The target is a bacterial arylsulfatase regulatory protein.

Target sequence: MTRTEMLEIMKRLDARANGLLLTGASDIDLLGGMFDLMPDFKALLDSPYNGEIEANARRFPGLYRYGVMLSNVAEGIADGAIRVPR

Starting nanobody, numbered sequentially along the chain: QVQLVESGGGLVQAGGSLRLSCAASGFTSNILYMHWYRQAPGKEREWVAAISGSDGSTHYADSVKGRFTISRDNAKNTVYLQMNSLKPEDTAVYYCNVSKRRTELSTSNYWGQGTQVTVSA

Backbone model:
Amino acid sequence: MTRTEMLEIMKRLDARANGLLLTGASDIDLLGGMFDLMPDFKALLDSPYNGEIEANARRFPGLYRYGVMLSNVAEGIADGAIRVPR
Amino acid sequence: QVQLVESGGGLVQAGGSLRLSCAASGFTSNILYMHWYRQAPGKEREWVAAISGSDGSTHYADSVKGRFTISRDNAKNTVYLQMNSLKPEDTAVYYCNVSKRRTELSTSNYWGQGTQVTVSA
């Protein structure tokens, strides 16, 4: 992933997330509405630029919010607070 | 406890060199990347360089390629930034960042408090 590709991915994720949040989207709505972009988000996390989400949260507030939501869900699963269906 | 301690900042003349260090403690495994970021007054925090925790591959911002070198010492859990041919526009607070894998869709990021680098004309 190049830095230009990284910036394009961040912009696309942020624009989608901000659009959903402006309509009053819940966490479930955000998960569903971002589902087709989840591979792009994972690629960003695996990249050498994965600190950019936190470093530039003001520039990409929707992307930051999406990342925080996914991190909270993951912690809930790890702690056993959220049951994963079989 | 995860702790990051940066050092090596200071005042240097243009054309000079500095070596930044970031000592990381409390990490045992799952490091994805170790990074350097910088932030000049009134500007956003800027990505500078990264080194992979897995294969040691290095990545640089275009503005620093050929002048800066990121490296690490795995035995000491320390990352370095060798900064050569310094310019006044390199003046910033330099931050160390370590990213660690948590899940398929999440990472934990740890930041140091920063070290000031000032490059005078």

Every structure and outcome here comes from computational prediction, and none has been measured in the lab.

## Round 1: D55→G

The nanobody's D55, in CDR2, has no lasting contact with the target. Swapping it for glycine is expected to reduce affinity, so the starting design remains the parent sequence.

Glycine makes no contact either, but nanobody W47 loses its hydrogen bond to the target's P48 backbone, and nanobody N109 leaves target E54. A more flexible CDR2 may shift the fit indirectly.

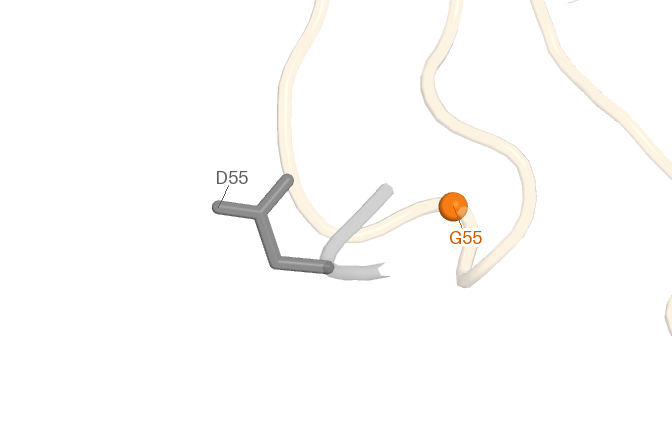
D55→G, with the old binder overlaid on the new pose and no target residue near enough to draw; close-ups show old side chains in gray, new ones in orange and target residues in blue. Only one of the repeated predictions is pictured each time, with dashes for its possible hydrogen bonds; the discussion ignores those that don't recur across predictions.

## Round 2: L32→M

In CDR1, L32 only grazes the target's L45 and N50. With methionine here, the modelled interaction gets stronger, and this variant becomes the parent sequence.

M32 keeps those light contacts and also brushes target D46. Its longer, unbranched side chain may settle more easily along the edge of the site.

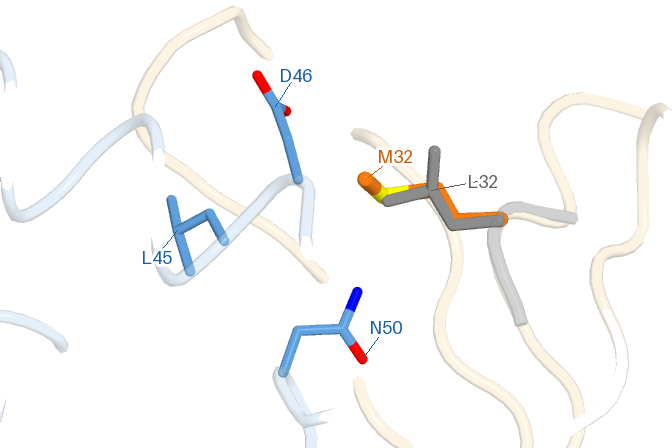
L32→M beside target L45, D46 and N50.

## Round 3: R102→W

R102, in CDR3, lies against the target's E75 and forms a salt bridge with it. The tryptophan variant underperforms badly in silico and is dropped.

W102 finds no stable partner, and its neighbor T103 loses target A74. Nanobody Y37 and T107 gain hydrogen bonds, but these apparently cannot make up for removing the positive charge that faces E75.

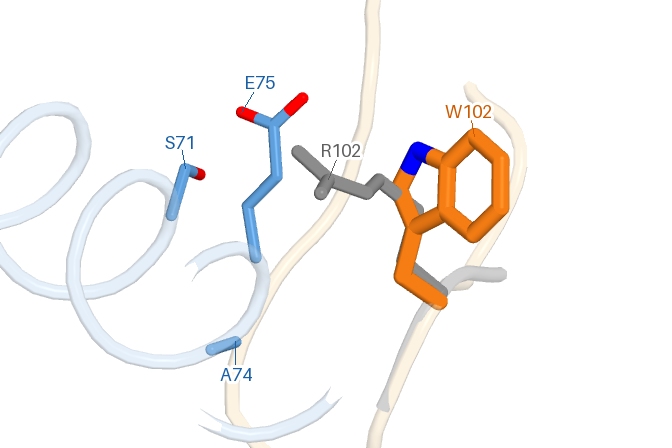
R102→W near target S71, A74 and E75.

## Round 4: Y33→E

The ring of Y33, in CDR1, rests on S47 and P48 in a target loop. Glutamate is expected to reduce affinity sharply, and the parent sequence stays.

The nanobody can no longer be placed reliably on the target. Aromatic rings stack well against proline, and a charged carboxylate is probably a poor substitute.

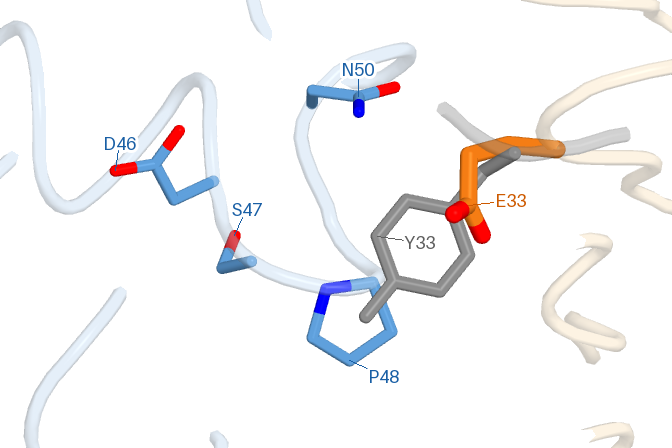
Y33→E with target D46, S47, P48 and N50.

## Round 5: Y33→R, H35→N, R102→P

Alongside Y33 on the target loop and R102 at target E75, this round changes CDR1's H35, which hydrogen bonds to the target's N50 and P48 backbone. The modelled interaction gets much weaker, so the mutations are discarded.

No dependable binding geometry emerges. Losing either the ring or the salt bridge could explain this, which leaves the effect of H35→N unknown.

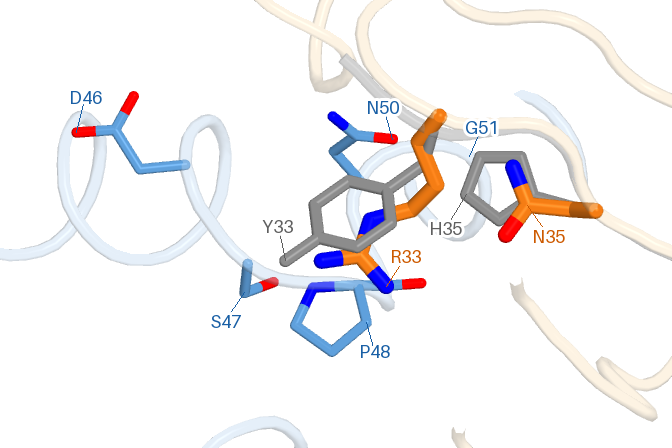
Y33→R and H35→N, overlaid on the earlier design's pose near target P48, N50 and G51.

## Round 6: Y33→T

Threonine, small and uncharged, replaces the tyrosine covering target S47 and P48. This variant falls far short of the parent sequence in silico and is set aside.

Its placement is again uncertain. Threonine keeps a hydroxyl but lacks the reach and flat face of tyrosine, suggesting that glutamate's charge was not the whole problem.

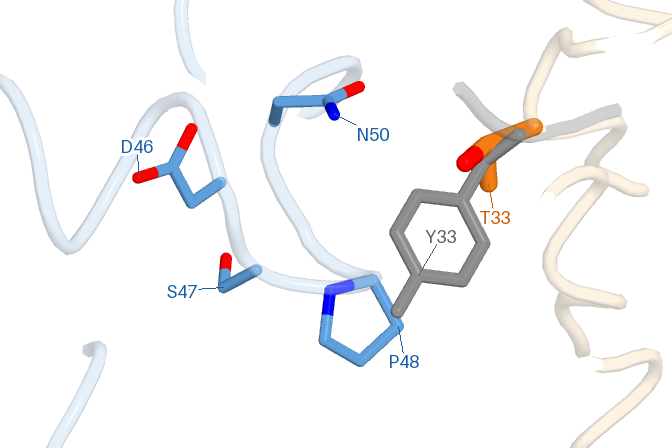
Y33→T next to target S47 and P48.

## Round 7: R102→P, T103→R, S106→R

In CDR3, R102 pairs with target E75, T103 touches target A74, and S106 skims target L45, L70, S71 and A74. Together, the mutations are expected to reduce affinity greatly, and none is kept.

The predicted complex is too uncertain to read contacts from. Proline removes a salt bridge and constrains the backbone, while arginine may crowd position 106, but these effects cannot be separated.

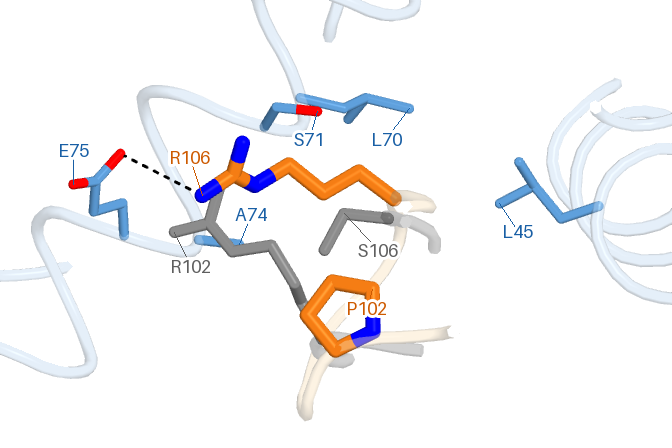
S106→R and R102→P with target L70, S71, A74 and E75.

## Round 8: Y33→Q

Glutamine offers a neutral side chain, longer than threonine, in place of the ring on target S47 and P48. The modelled interaction weakens drastically, leaving the parent sequence unchanged.

The nanobody has no well-defined position. Acidic, small and neutral polar replacements all fare alike, which points to tyrosine's broad aromatic surface as the likely requirement.

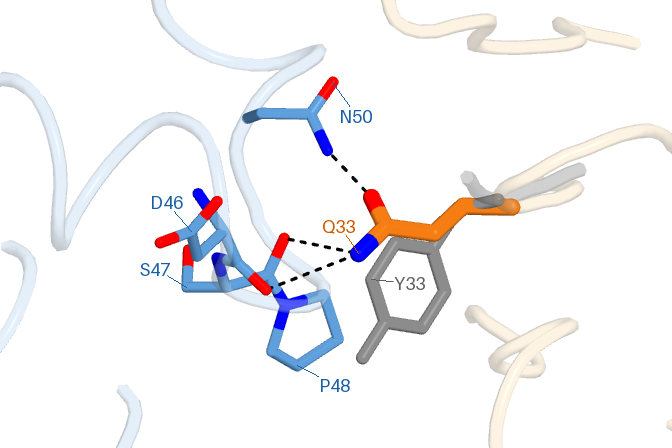
Y33→Q facing target S47 and P48.

## Round 9: M32→S, H59→D, S99→M

M32 lightly touches target L45, D46 and N50, CDR2's H59 leans on target P48, and CDR3's S99 hydrogen bonds to target N50. The combination underperforms by a wide margin in silico and is not carried forward.

No trustworthy arrangement is predicted. Aspartate removes another ring from beside P48 and methionine cannot reproduce serine's hydroxyl bond, though no single mutation can be blamed.

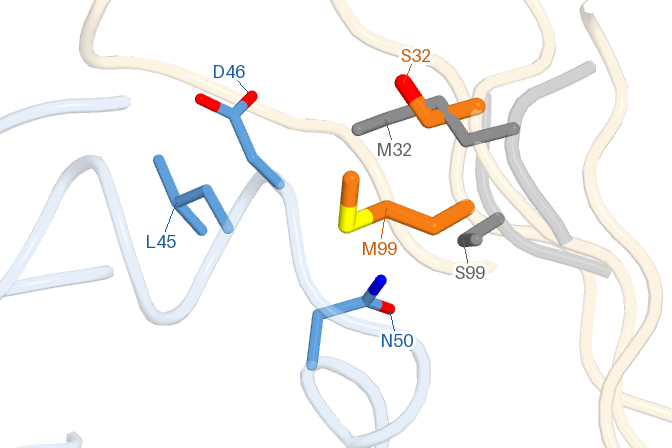
S99→M and M32→S around target L45, D46 and N50.

## Round 10: T103→R

T103, which sits against target A74, now becomes arginine on its own. The mutation is expected to reduce affinity, so threonine stays.

R103 keeps the A74 contact and adds a salt bridge to target E75, while nanobody S106 settles against target S71. These gains do not explain the result. Possibly E75, already paired with nanobody R102, has little to offer another arginine.

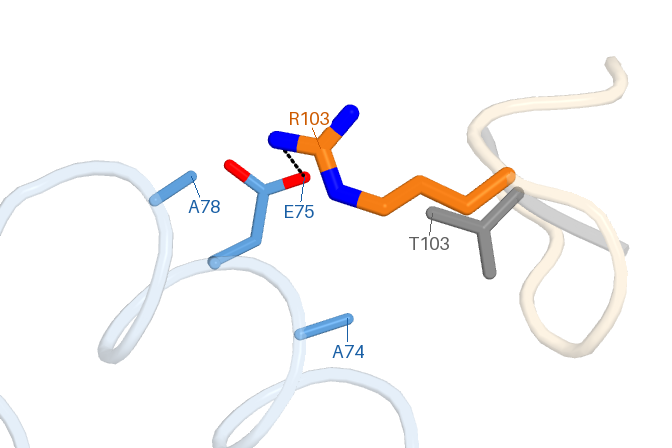
T103→R alongside target A74, E75 and A78.

## Round 11: S29→D, M32→L, T107→L

CDR1's S29 makes no regular target contact, M32 brushes target L45, D46 and N50, and CDR3's T107 rests on target L45. The modelled interaction gets weaker, and the parent sequence is retained.

D29 stays clear of the target, L32 only grazes target D46, and L107 touches target L45 and N50. Nanobody E44 gains a salt bridge to target R58, but W47 loses its backbone hydrogen bond. Undoing round 2 may contribute, so leucine at 107 cannot be judged alone.

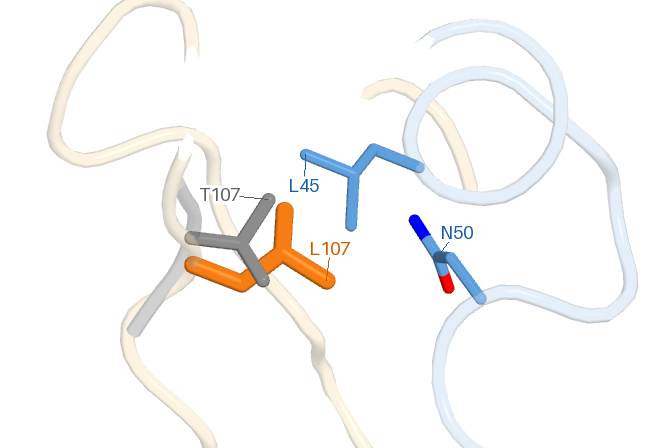
T107→L with target L45 and N50.

## Round 12: S106→F

Phenylalanine replaces the small serine that skims target L45, L70, S71 and A74. It underperforms heavily in silico and is rejected.

F106 presses against target S71, A74 and E75, but nanobody T103 loses A74 and W47 again loses its bond to the target's P48 backbone. The ring may wedge CDR3 away from this helix.

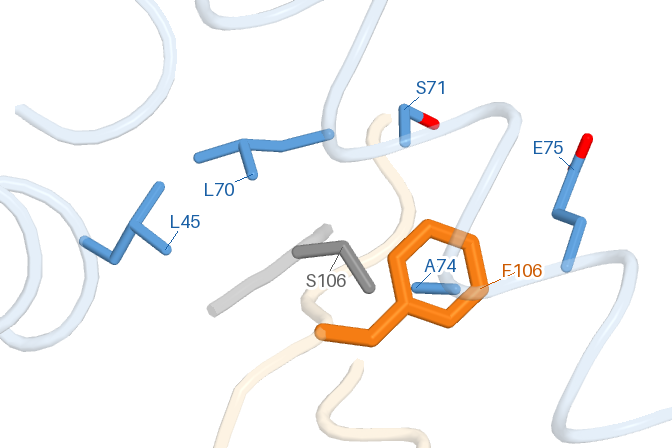
S106→F among target L70, S71, A74 and E75.

## Round 13: Y33→R, R101→G, E104→I

Y33 covers the target loop, while in CDR3, R101 forms a salt bridge with target D46 and E104 lies along target K42. A steep drop in affinity is predicted, and the parent sequence stands.

The binding geometry becomes unreliable. The CDR3 mutations remove charges that complement the target, but losing Y33 could account for the outcome by itself.

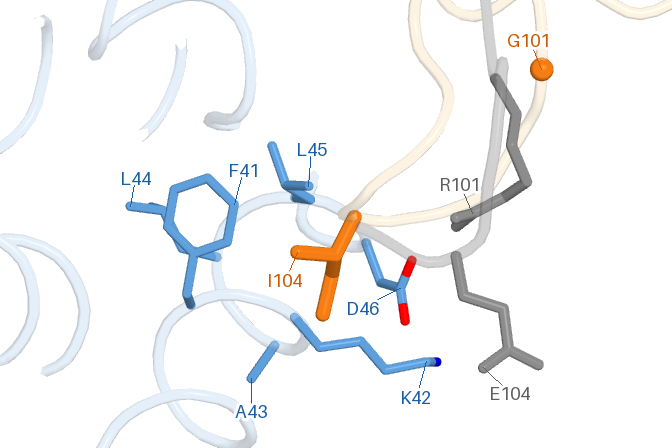
E104→I and R101→G, overlaid on the earlier design's pose near target K42, L45 and D46.

## Round 14: T107→I

T107, resting on target L45, changes to isoleucine. This is expected to enhance affinity, and the variant becomes the parent sequence.

I107 contacts both L45 and N50 of the target. Nanobody S106 also meets target S71, and N109 gains a hydrogen bond to the N50 backbone. Isoleucine keeps threonine's branched shape while trading its hydroxyl for hydrocarbon, which probably suits the neighboring leucine.

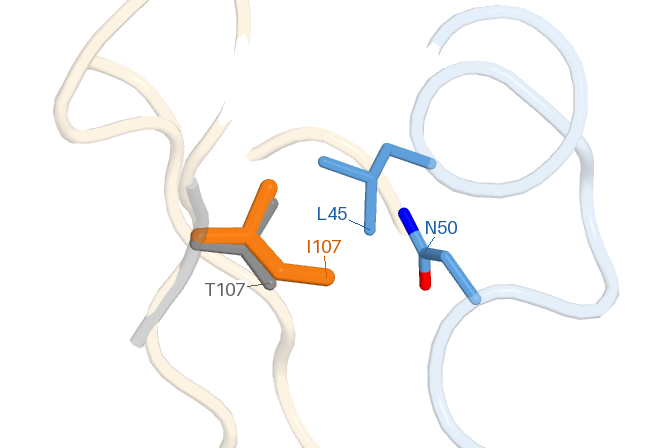
T107→I beside target L45 and N50.

## Round 15: Y33→H, R101→E, L105→P

Y33 sits on target S47 and P48, R101 pairs with target D46, and CDR3's L105 lies against target M38 and K42. The modelled interaction becomes far weaker, so all three are left as they were.

The nanobody's position is unresolved. Histidine offers a smaller ring, glutamate would face a like charge at D46, and proline may distort CDR3. Any of these could be responsible.

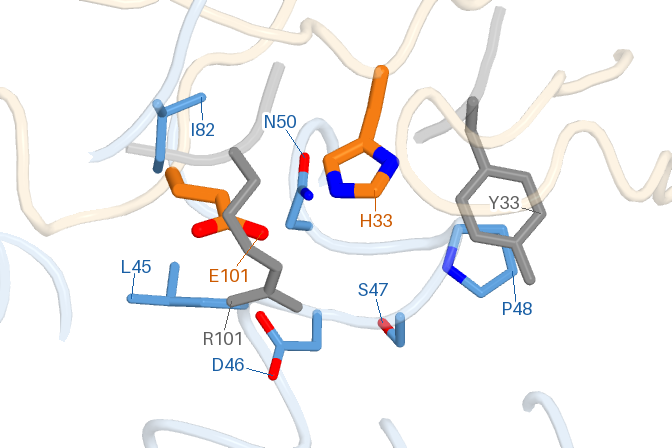
Y33→H and R101→E near target D46, S47 and P48.

## Round 16: H35→V, K100→V, L105→W

H35 hydrogen bonds to the target's N50 and P48 backbone, CDR3's K100 has no consistent target partner, and L105 touches target M38 and K42. This variant outperforms the parent sequence in silico and takes its place.

W105 spreads across target M38, F41, K42 and L70, a largely hydrophobic patch suited to a big ring. Nanobody S106 gains a hydrogen bond to target E75, and M32 closes in on target D46. Meanwhile, V35 merely brushes P48, V100 touches nothing on the target, and nanobody A50, T103 and N109 each give up a contact. Tryptophan is a plausible source of the gain, but it is never tested alone.

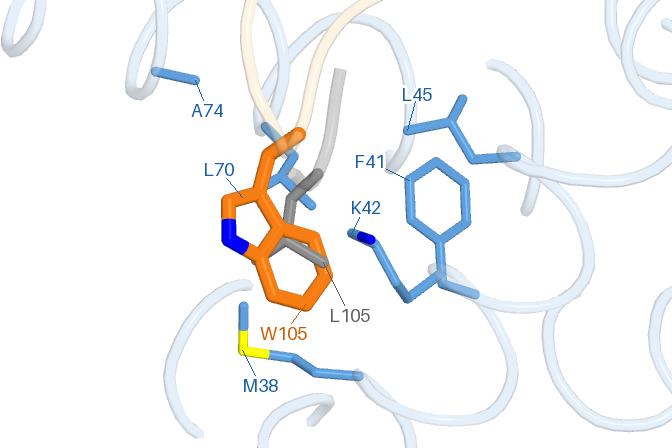
L105→W with target M38, F41, K42 and L70.

## Round 17: S99→I

S99 hydrogen bonds to target N50. Isoleucine here is expected to reduce affinity severely, and serine is kept.

The complex can no longer be modelled with confidence. Isoleucine adds bulk and has no hydroxyl, so it may crowd N50 while leaving its amide unpaired.

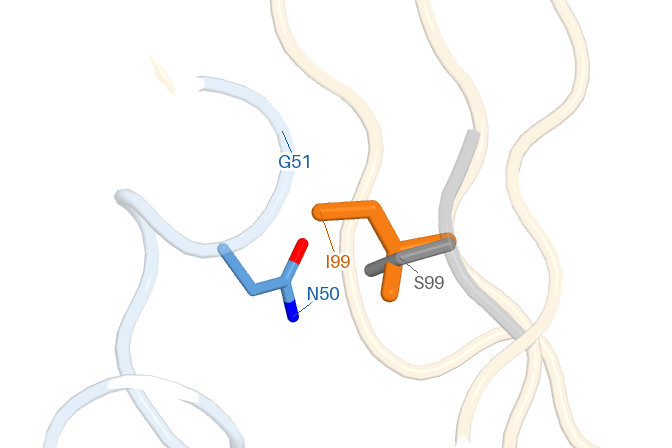
S99→I, overlaid on the earlier design's pose beside target N50 and G51.

## What this target wants

The best design comes from round 16 and carries L32→M, H35→V, K100→V, L105→W and T107→I. Its interface is confidently modelled, and its predicted binding is far stronger than the starting nanobody's.

Final sequence: QVQLVESGGGLVQAGGSLRLSCAASGFTSNIMYMVWYRQAPGKEREWVAAISGSDGSTHYADSVKGRFTISRDNAKNTVYLQMNSLKPEDTAVYYCNVSVRRTEWSISNYWGQGTQVTVSA

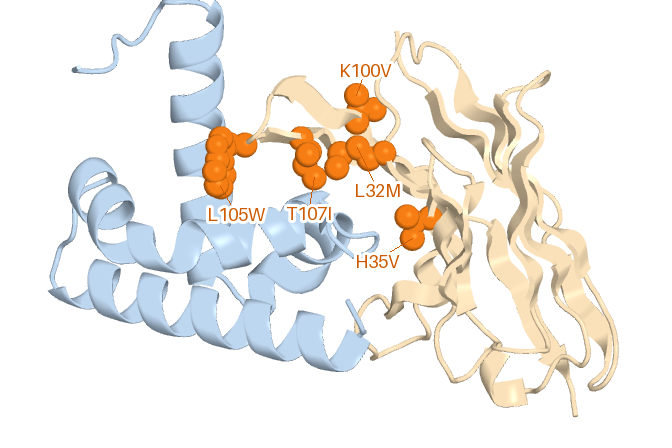
The final complex, with the target in pale blue, the nanobody in pale orange and side chains that differ from the start as orange spheres.

The predictions favor keeping the nanobody's aromatic Y33 against target P48, a small hydrogen-bonding S99 at target N50, and a positive R102 opposite target E75. R101 complements target D46, though it is only changed in combinations. Framework residues Y37, W47 and W111 add packing and hydrogen bonds along the target's P48 to A55 stretch.

Around those anchors, the models favor well-fitted hydrophobic side chains: methionine at 32, isoleucine at 107 against target L45 and, less certainly, tryptophan at 105 over target M38, F41 and L70. They disfavor polar nonaromatic residues at 33, bulk at 99 or 106, an extra arginine at 103 and glycine at 55.